Minibinder variants against a Cof-type HAD-IIB family hydrolase

The target is a Cof-type HAD-IIB family hydrolase.

Target sequence: MEGEEDMIKLFVSDLDDTLVYNVNHMQKEDERALCWLAEKGTNICFASGRFTHRIDEVVNRFAFPYYTTSLNGATMLLPDGKIFHESSFEDGIAQEIYRYIHKKGLADIVCANEQRYTKRKNEHHHTFETYMGVHIAEIEALEEEFGKTVHPAKLFVFGEEETIAALDQELRDTFQSEAEVFMSGKRYVDIMPRGVSKGSALRRLMEHLQIEANEVACIGDSFNDISMFEVTPHSFTLHHAHPYVKNKANHIVRSVEEAVMKLPLLV

Starting binder: SIEEEIRSFVEFFSFFLDEDNIDDIIPYMSEEGISESDEKMQRILDYIADDRDDDLEDFLRDNHDDPHVRRIQELLILFARSKNA

Co-folded model of the target and the binder:
């Protein structure tokens, strides 16, 4: 049933610790495999927790057209770079969360339309700008612009470990049904619109391309990739992935190249 | 200032380096020419892993003129940038 009818029309690859390693290093064999796959007419999508420009730093080496899923599914771009989808918080929720965060005096970054904003920069923001090589713009009445000139796709909050741990719990207790809250490290929290995941973005792309689950393949190495594995039987993970992640994928490979070589394609 | 630079470095890594990524740093450093057993690299990584911010500041202050330590810091910045938003 699946073999002869499972012609892969979309291949989705995670970036970090799947396609790229260390400081944006990509193996030549993986590059060649993706180019070969694109030449065969398969659509390529890169799915990542990174901002779009940080994805582009790696994948703009490719001449073939590709889709981009950035911020773990909050933003999706067409091959020409136009925004295809941008998740947003329900009415008033971003303002409620933002005022809550700001009242605690924590450093915050609002991510919207591929830009970064805060109400007022402090030393933590300057440290972030310096070491990440990015710009954060100040808007004095930032939360008043939500839903108007600013449409938040992600809130990023950082501060002291004890304060962040308390915030994570409080946000989950208060906003769990309206937002996705991730404590991605000891001293920062990511807050995303409800339902954002790599898997939900993948389903949206499949609808756009008019393709079915058995025509999709995906590869990833981390917990945030499991939602993609749930979308298609052609799910691949890496040997180095956590045992829990490996249990959720149907195939375990050493590289993107190996996954590509195992795809059911029309030749 | 030197003190501001040191504090910013320690703050950046205390906020933005994922604990799970520390084990990946050593192979990366080796590819960049820093021995896996490099004593100063290991000291810095131990301080980061154990959240010993004051000790890390003191170490960086004591070694701010050491080109080797400056190279290690540069590589850590590049690594952390590649692993974070």
């Amino acid at each position: 049933m699946e073999g002869e009818e499972d012609m892969i029309k979309l291949f989705v690859s995670d970036l970090d610790d799947t396609l790229v390693y260390n400081v944006n290093h990509m193996q030549k064999e993986d590059e060649r495999a993706l180019c070969w796959l694109a030449e065969k007419g398969t659509n390529i999508c890169f799915a990542s927790g990174r901002f779009t420009h940080r994805i582009d730093e790696v994948v703009n080496r490719f001449a073939f057209p590709y889709y981009t899923t950035s911020l773990n599914g909050a933003t999706m771009l067409l091959p020409d770079g136009k925004i295809f989808h941008e998740s947003s918080f329900e009415d008033g929720i971003a303002q409620e969360i933002y005022r809550y965060i700001h009242k605690k005096g924590l450093a915050d970054i609002v991510c919207a339309n591929e830009q970064r904003y805060t109400k007022r920069k402090n030393e933590h923001h300057h440290t972030f700008e310096t070491y990440m090589g990015v710009h954060i713009a100040e808007i004095e009445a930032l939360e008043e612009e939500f839903g108007k000139t600013v449409h938040p796709a992600k809130l990023f909050v950082f501060g002291e470990e004890e304060t962040i741990a308390a915030l994570d719990q409080e946000l989950r207790d208060t906003f769990q049904s309206e937002a996705e809250v991730f404590m991605s490290g000891k001293r920062y929290v990511d807050i995303m619109p409800r339902g954002v995941s790599k898997g939900s973005a993948l389903r949206r792309l499949m609808e756009h391309l008019q393709i079915e689950a058995n025509e999709v393949a995906c590869i990833g190495d981390s917990f945030n990739d499991i939602s993609m594995f749930e979308v298609t039987p052609h799910s691949f993970t890496l040997h180095h992935a956590h045992p829990y992640v490996k249990n959720k994928a149907n195939h375990i490979v050493r590289s993107v190249e190996e996954a590509v070589m195992k795809l059911p394609l029309l030749v | 200032s030197i003190e501001e630079e040191i504090r910013s470095f320690v703050e950046f890594f205390s906020f933005f380096l994922d604990e799970d990524n520390i084990d990946d740093i050593i192979p990366y450093m080796s590819e960049e020419g820093i021995s896996e057993s490099d004593e100063k690299m290991q000291r810095i990584l131990d301080y980061i892993a154990d959240d010993r911010d004051d000790d890390l500041e003191d170490f960086l202050r004591d070694n701010h003129d050491d080109p080797h330590v400056r190279r290690i810091q540069e590589l850590l910045i590049l690594f952390a940038r590649s692993k974070n938003a």

All structures and binding outcomes here are computed predictions, not measurements.

1. The first swap is L78V, made on the starting design. Binder Leu78, in helix 5, grazes target Val23. Predicted verdict: neutral. Val78 rests against Val23, and binder Phe12 picks up target Phe128, but neither contact brings an advantage. The starting design remains the current lead.

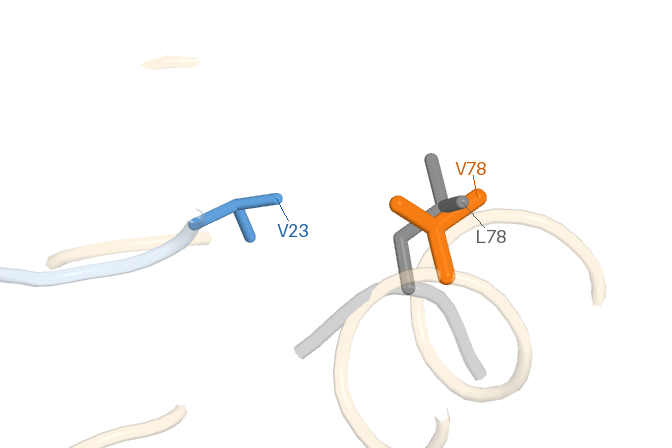
L78V beside target Val23, with the old side chain gray, the new one orange and the target residue blue. In every panel, a dashed line is a polar contact in that particular model; the text goes by what most predictions agree on, which may be fewer bonds.

2. R7K changes binder Arg7 in helix 1, which only brushes target Glu123. Predicted binding holds. Lys7 keeps the positive charge but has no lasting target contact, suggesting that the brush with Glu123 matters little. The swap is not kept.

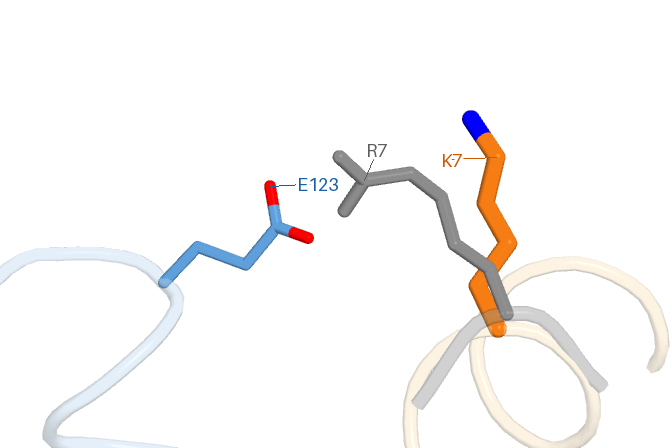
R7K, drawn with target Glu123.

3. F15W replaces binder Phe15, a helix 1 residue lying against target His124, Phe158, Gly159 and Arg187. This binder is predicted to outperform the current lead. Trp15 keeps those partners and also reaches target Glu160. The larger ring probably covers this patch more fully. F15W is carried forward.

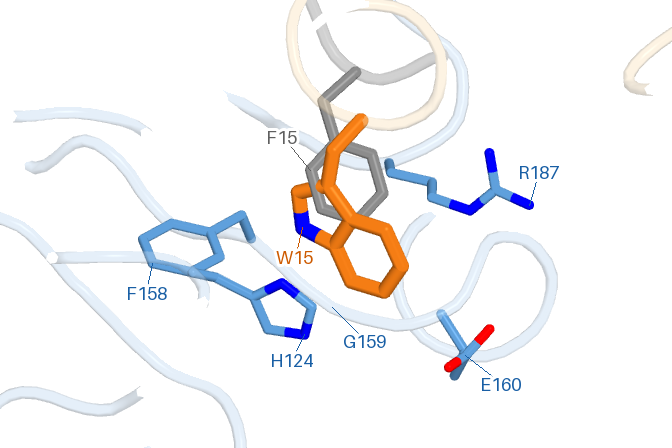
F15W among target His124, Phe158, Gly159, Glu160 and Arg187.

4. N84Y and A85S alter the binder's tail, where Asn84 leans on target Met132 and Ala85 skims target Gly49, Arg50 and Lys154. Computed verdict: neutral. Tyr84 meets target Phe128, Met132 and Phe156 and makes a backbone hydrogen bond to Arg54, while Ser85 hydrogen-bonds to Lys154. Losses elsewhere, including the salt bridge from binder Asp51 to target Lys186, may offset these additions. Neither swap is kept.

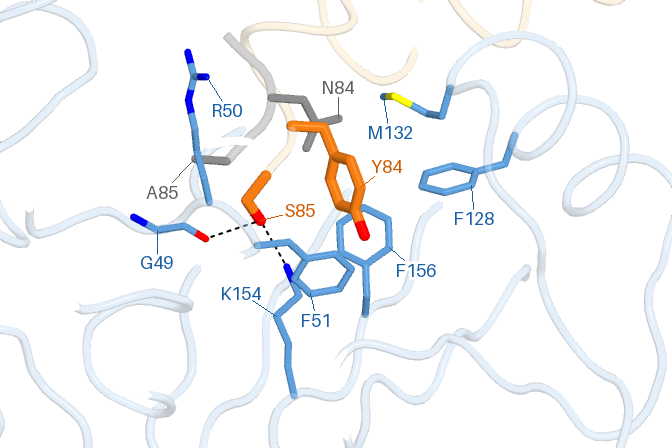
N84Y and A85S with target Gly49, Arg50, Phe51, Phe128, Met132, Lys154 and Phe156.

5. E31D shortens binder Glu31 in helix 2, which hydrogen-bonds to target Asn22. Modelled binding stays level. Asp31 makes the same bond, so either acid appears able to reach this loop. Binder Arg81 and Ser82 lose their packing with target Met132 and Val23, respectively, at no evident cost. The current lead stands.

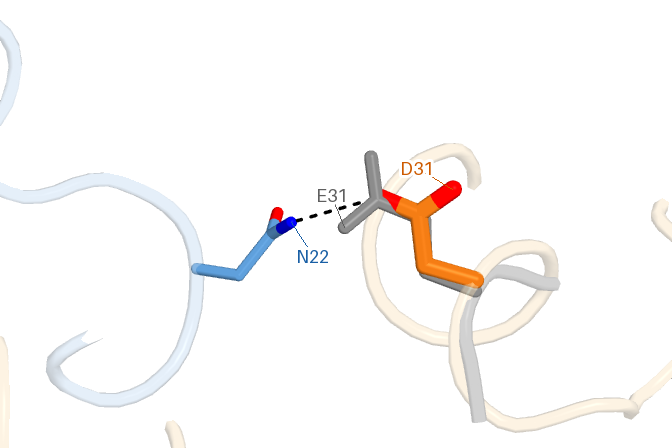
E31D next to target Asn22.

6. N84F puts an aromatic ring in place of binder Asn84, the tail residue touching target Met132. The variant is expected to match the current lead in binding. Phe84 contacts both Met132 and target Tyr188, while binder Ser14 loses its hydrogen bond to target Arg187. Extra nonpolar surface here seems to offer no net benefit, and Asn84 stays.

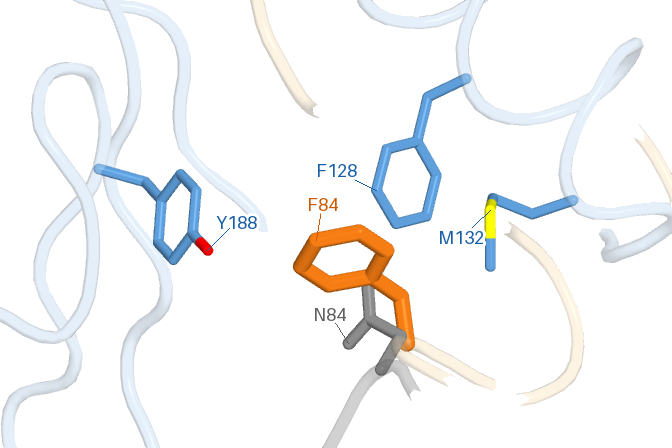
N84F with target Phe128, Met132 and Tyr188.

7. D18N removes the charge from binder Asp18, a loop residue in faint contact with target Ser184 and Tyr188. Predicted verdict: neutral. Asn18 just grazes Ser184, and helix 1 rearranges its contacts around target Thr127. Position 18 is probably too peripheral for its charge to count. The swap is set aside.

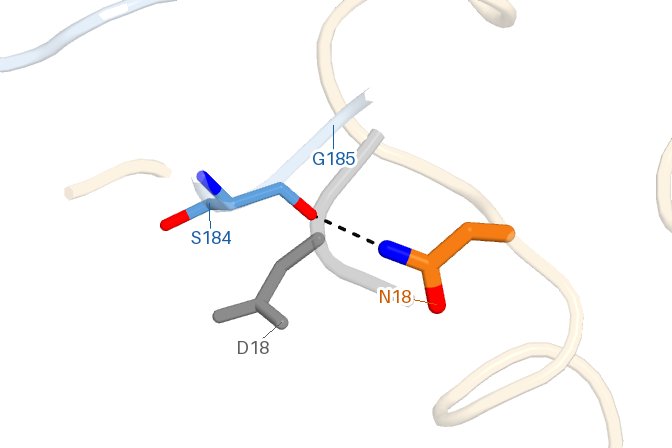
D18N near target Ser184 and Gly185, with the old binder laid onto the new pose.

8. W15E puts an acid in place of binder Trp15, whose ring lies against target His124, Phe158, Gly159, Glu160 and Arg187. Predicted binding worsens. Glu15 hydrogen-bonds to the backbone of target Glu161 and makes a backbone hydrogen bond to target Lys186, but the ring's packing is gone. That loss, together with a negative charge close to Glu161, likely outweighs the new bonds. Trp15 stays.

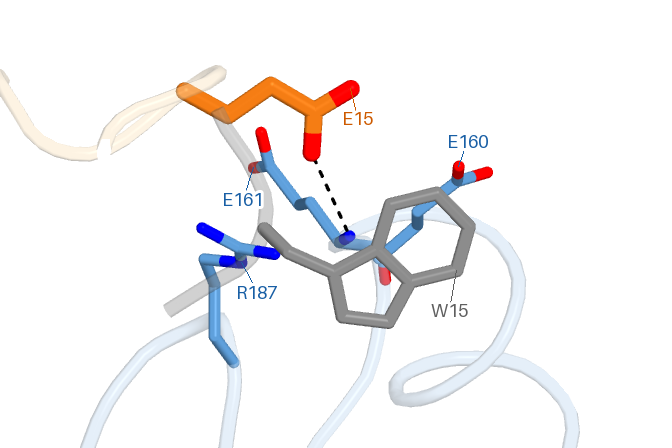
W15E near target Glu160, Glu161 and Arg187, with the old binder laid onto the new pose.

9. S82D changes binder Ser82 in helix 5, which touches target Val23 and makes a backbone hydrogen bond to target Arg50. This binder is predicted to bind about as well as the current lead. Asp82 keeps the Val23 contact, hydrogen-bonds to its backbone and forms a salt bridge with Arg50. The cost of stripping water from the charges may cancel the benefit. Ser82 is retained.

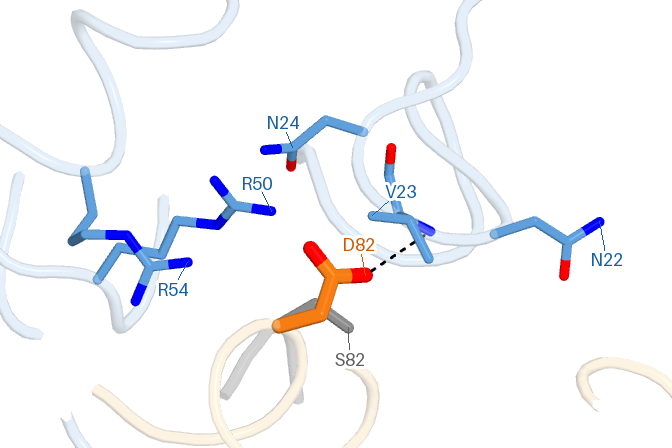
S82D with target Asn22, Val23, Asn24, Arg50 and Arg54.

10. F9Q replaces binder Phe9 in helix 1, which sits against target Tyr131 and makes a backbone hydrogen bond to it. Computed verdict: a large gain. Gln9 still lies against Tyr131, while binder Ser8 now hydrogen-bonds to that tyrosine, and both Ser8 and Trp15 pack against target Thr127. A slimmer, more flexible side chain may let helix 1 settle better along the target helix. F9Q joins F15W in the current lead.

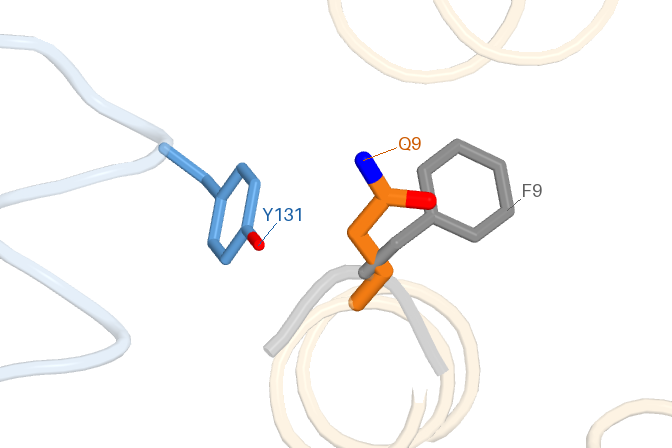
F9Q beside target Tyr131.

11. This step pairs S14Q with D51H. Binder Ser14, in helix 1, touches and hydrogen-bonds to target Arg187. Binder Asp51, in a loop, forms a salt bridge with target Lys186 and lies near the like-charged Glu161. Predicted binding worsens sharply. Gln14 stays against Arg187 with a backbone hydrogen bond, His51 finds no stable partner, and binder Ser8 loses its hold on target Thr127 and Tyr131. The missing salt bridge is a plausible cause, though the two swaps cannot be separated. Both are dropped.

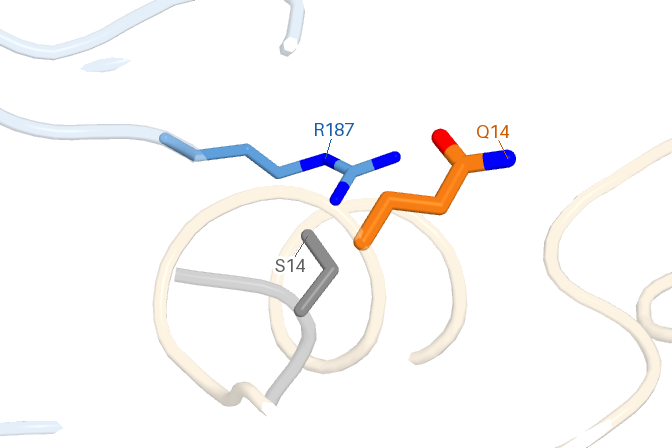
S14Q beside target Arg187.

12. F12E and Y28V replace two binder aromatics. Phe12, in helix 1, rests on target Tyr131 and Met132, and Tyr28, in helix 2, on target Asn22 and Val23. The variant is predicted to fall far short of the current lead. It cannot be placed reliably on the target, so its contacts are unknown. Putting a charge on a nonpolar patch and shrinking the side chain at 28 could each do harm. Neither swap is kept.

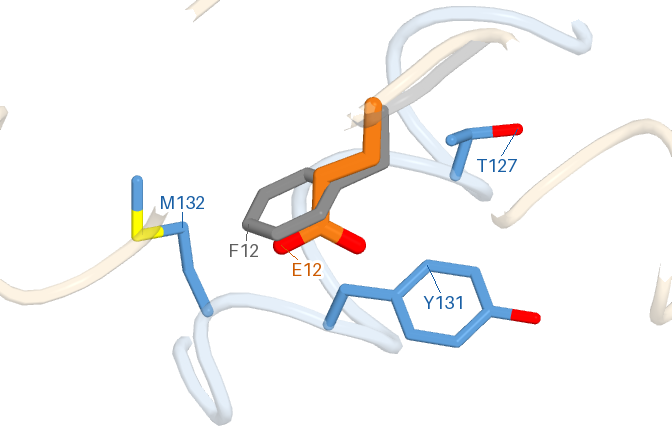
F12E with target Thr127, Tyr131 and Met132, the variant laid onto the earlier design's pose.

13. W15E and N84Y come together. In the current lead, binder Trp15 lies against target His124, Thr127, Phe128 and Phe158, and binder Asn84 hydrogen-bonds to target Tyr188. Predicted verdict: a large loss. Glu15 hydrogen-bonds to His124 but packs only with Phe158. Tyr84 keeps the Tyr188 bond and adds packing there and on target Met132, while binder Ser8 loses its Thr127 and Tyr131 contacts. Steps 4 and 8 point to W15E as the likelier cause, although they use an earlier lead. The pair is discarded.

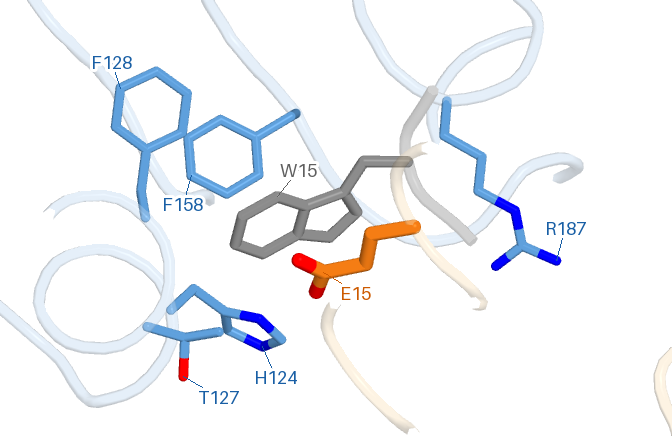
W15E among target His124, Thr127, Phe128, Phe158 and Arg187.

14. N84H replaces binder Asn84, the tail's hydrogen-bond partner for target Tyr188. Modelled binding holds. His84 trades that bond for packing with target Phe128, Met132 and Phe156. As in steps 4 and 6, the position seems to accept a ring without profiting from it. The current lead is unchanged.

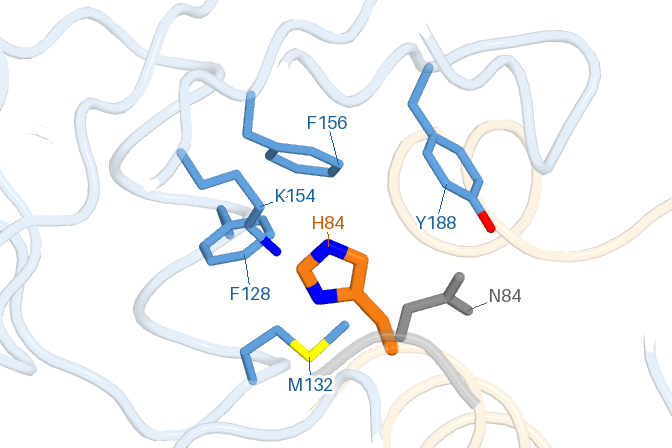
N84H with target Phe128, Met132, Lys154, Phe156 and Tyr188.

15. This step combines Q9M and P27D. Binder Gln9 rests on target Tyr131, while binder Pro27, in helix 2, has no persistent target contact. This binder is predicted to outperform the current lead. Met9 stays on Tyr131, Asp27 brushes target Asn22, and binder Ser82 regains target Val23. Methionine may offer the tyrosine a flexible, less polar partner, and removing proline may steady helix 2, but neither swap is tested alone. Both are carried forward.

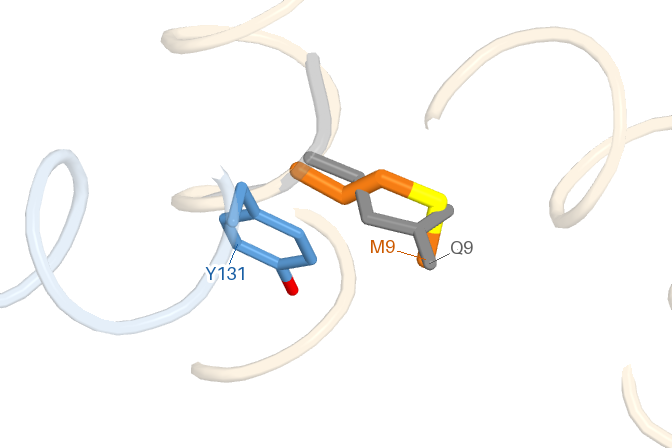
Q9M beside target Tyr131.

16. M9W and L78S change binder Met9, which lies against target Tyr131, and binder Leu78, which grazes target Val23 from helix 5. Computed verdict: a large loss. Trp9 still meets Tyr131, Ser78 touches Val23, and binder Arg81 gains a hydrogen bond to the backbone of target Thr130, so the contacts do not explain the drop. A bulky ring at 9 may seat poorly, as inferred for Phe9, or serine may weaken the binder's own packing. Neither swap is kept.

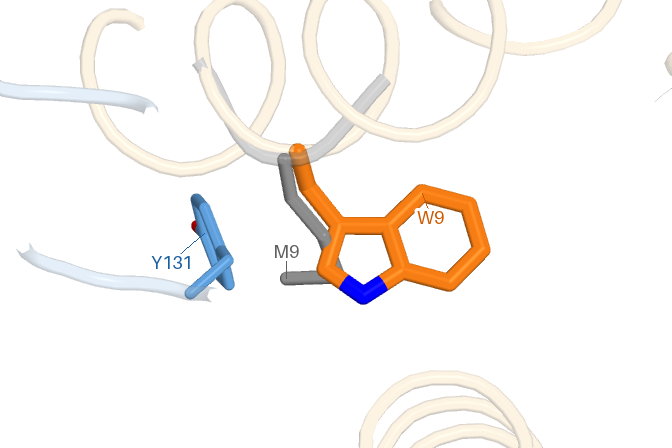
M9W beside target Tyr131.

The best design overall comes from step 15. It differs from the start by F9M, F15W and P27D, and is predicted to bind far better, with a confidently modelled interface.

Final binder: SIEEEIRSMVEFFSWFLDEDNIDDIIDYMSEEGISESDEKMQRILDYIADDRDDDLEDFLRDNHDDPHVRRIQELLILFARSKNA

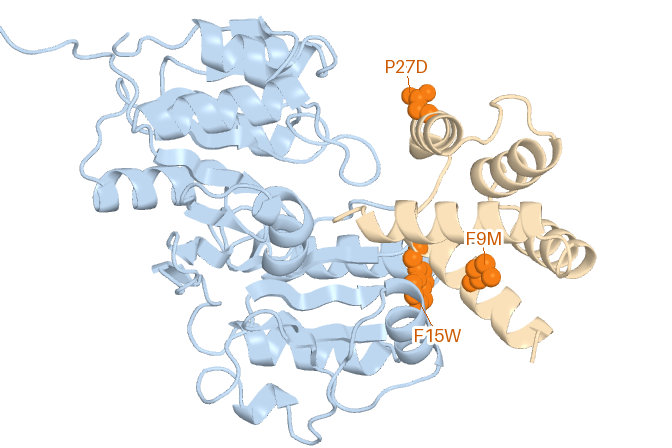
The whole final complex, with the target pale blue, the binder pale orange and the side chains that differ from the start as orange spheres.

The predictions favor a binder whose helix 1 presents a largely nonpolar face to target His124, Thr127, Phe128, Tyr131 and Met132 and to the nearby strand aromatics. Binder position 15 does best with a large ring, tryptophan ranking above both phenylalanine and glutamate. Position 9 does best with a flexible, nonaromatic side chain, glutamine or methionine, against Tyr131. Binder Phe12, Phe16 and Tyr28 supply further packing, although none is tested alone.

Around this core, the favored design keeps polar partners: binder Ser8 for target Tyr131, Glu11 for target His124 and Thr127, Glu19 and Asp51 for target Lys186, and Ser14 and Asp53 for target Arg187. It also carries Asp27, whose share of the gain is unresolved. The single swaps at binder positions 7, 18, 31, 78, 82 and 84 leave predicted binding about the same, even when they add contacts. The predictions argue against an acid at 15, a bulky ring at 9, and the pairs S14Q with D51H, F12E with Y28V, and M9W with L78S.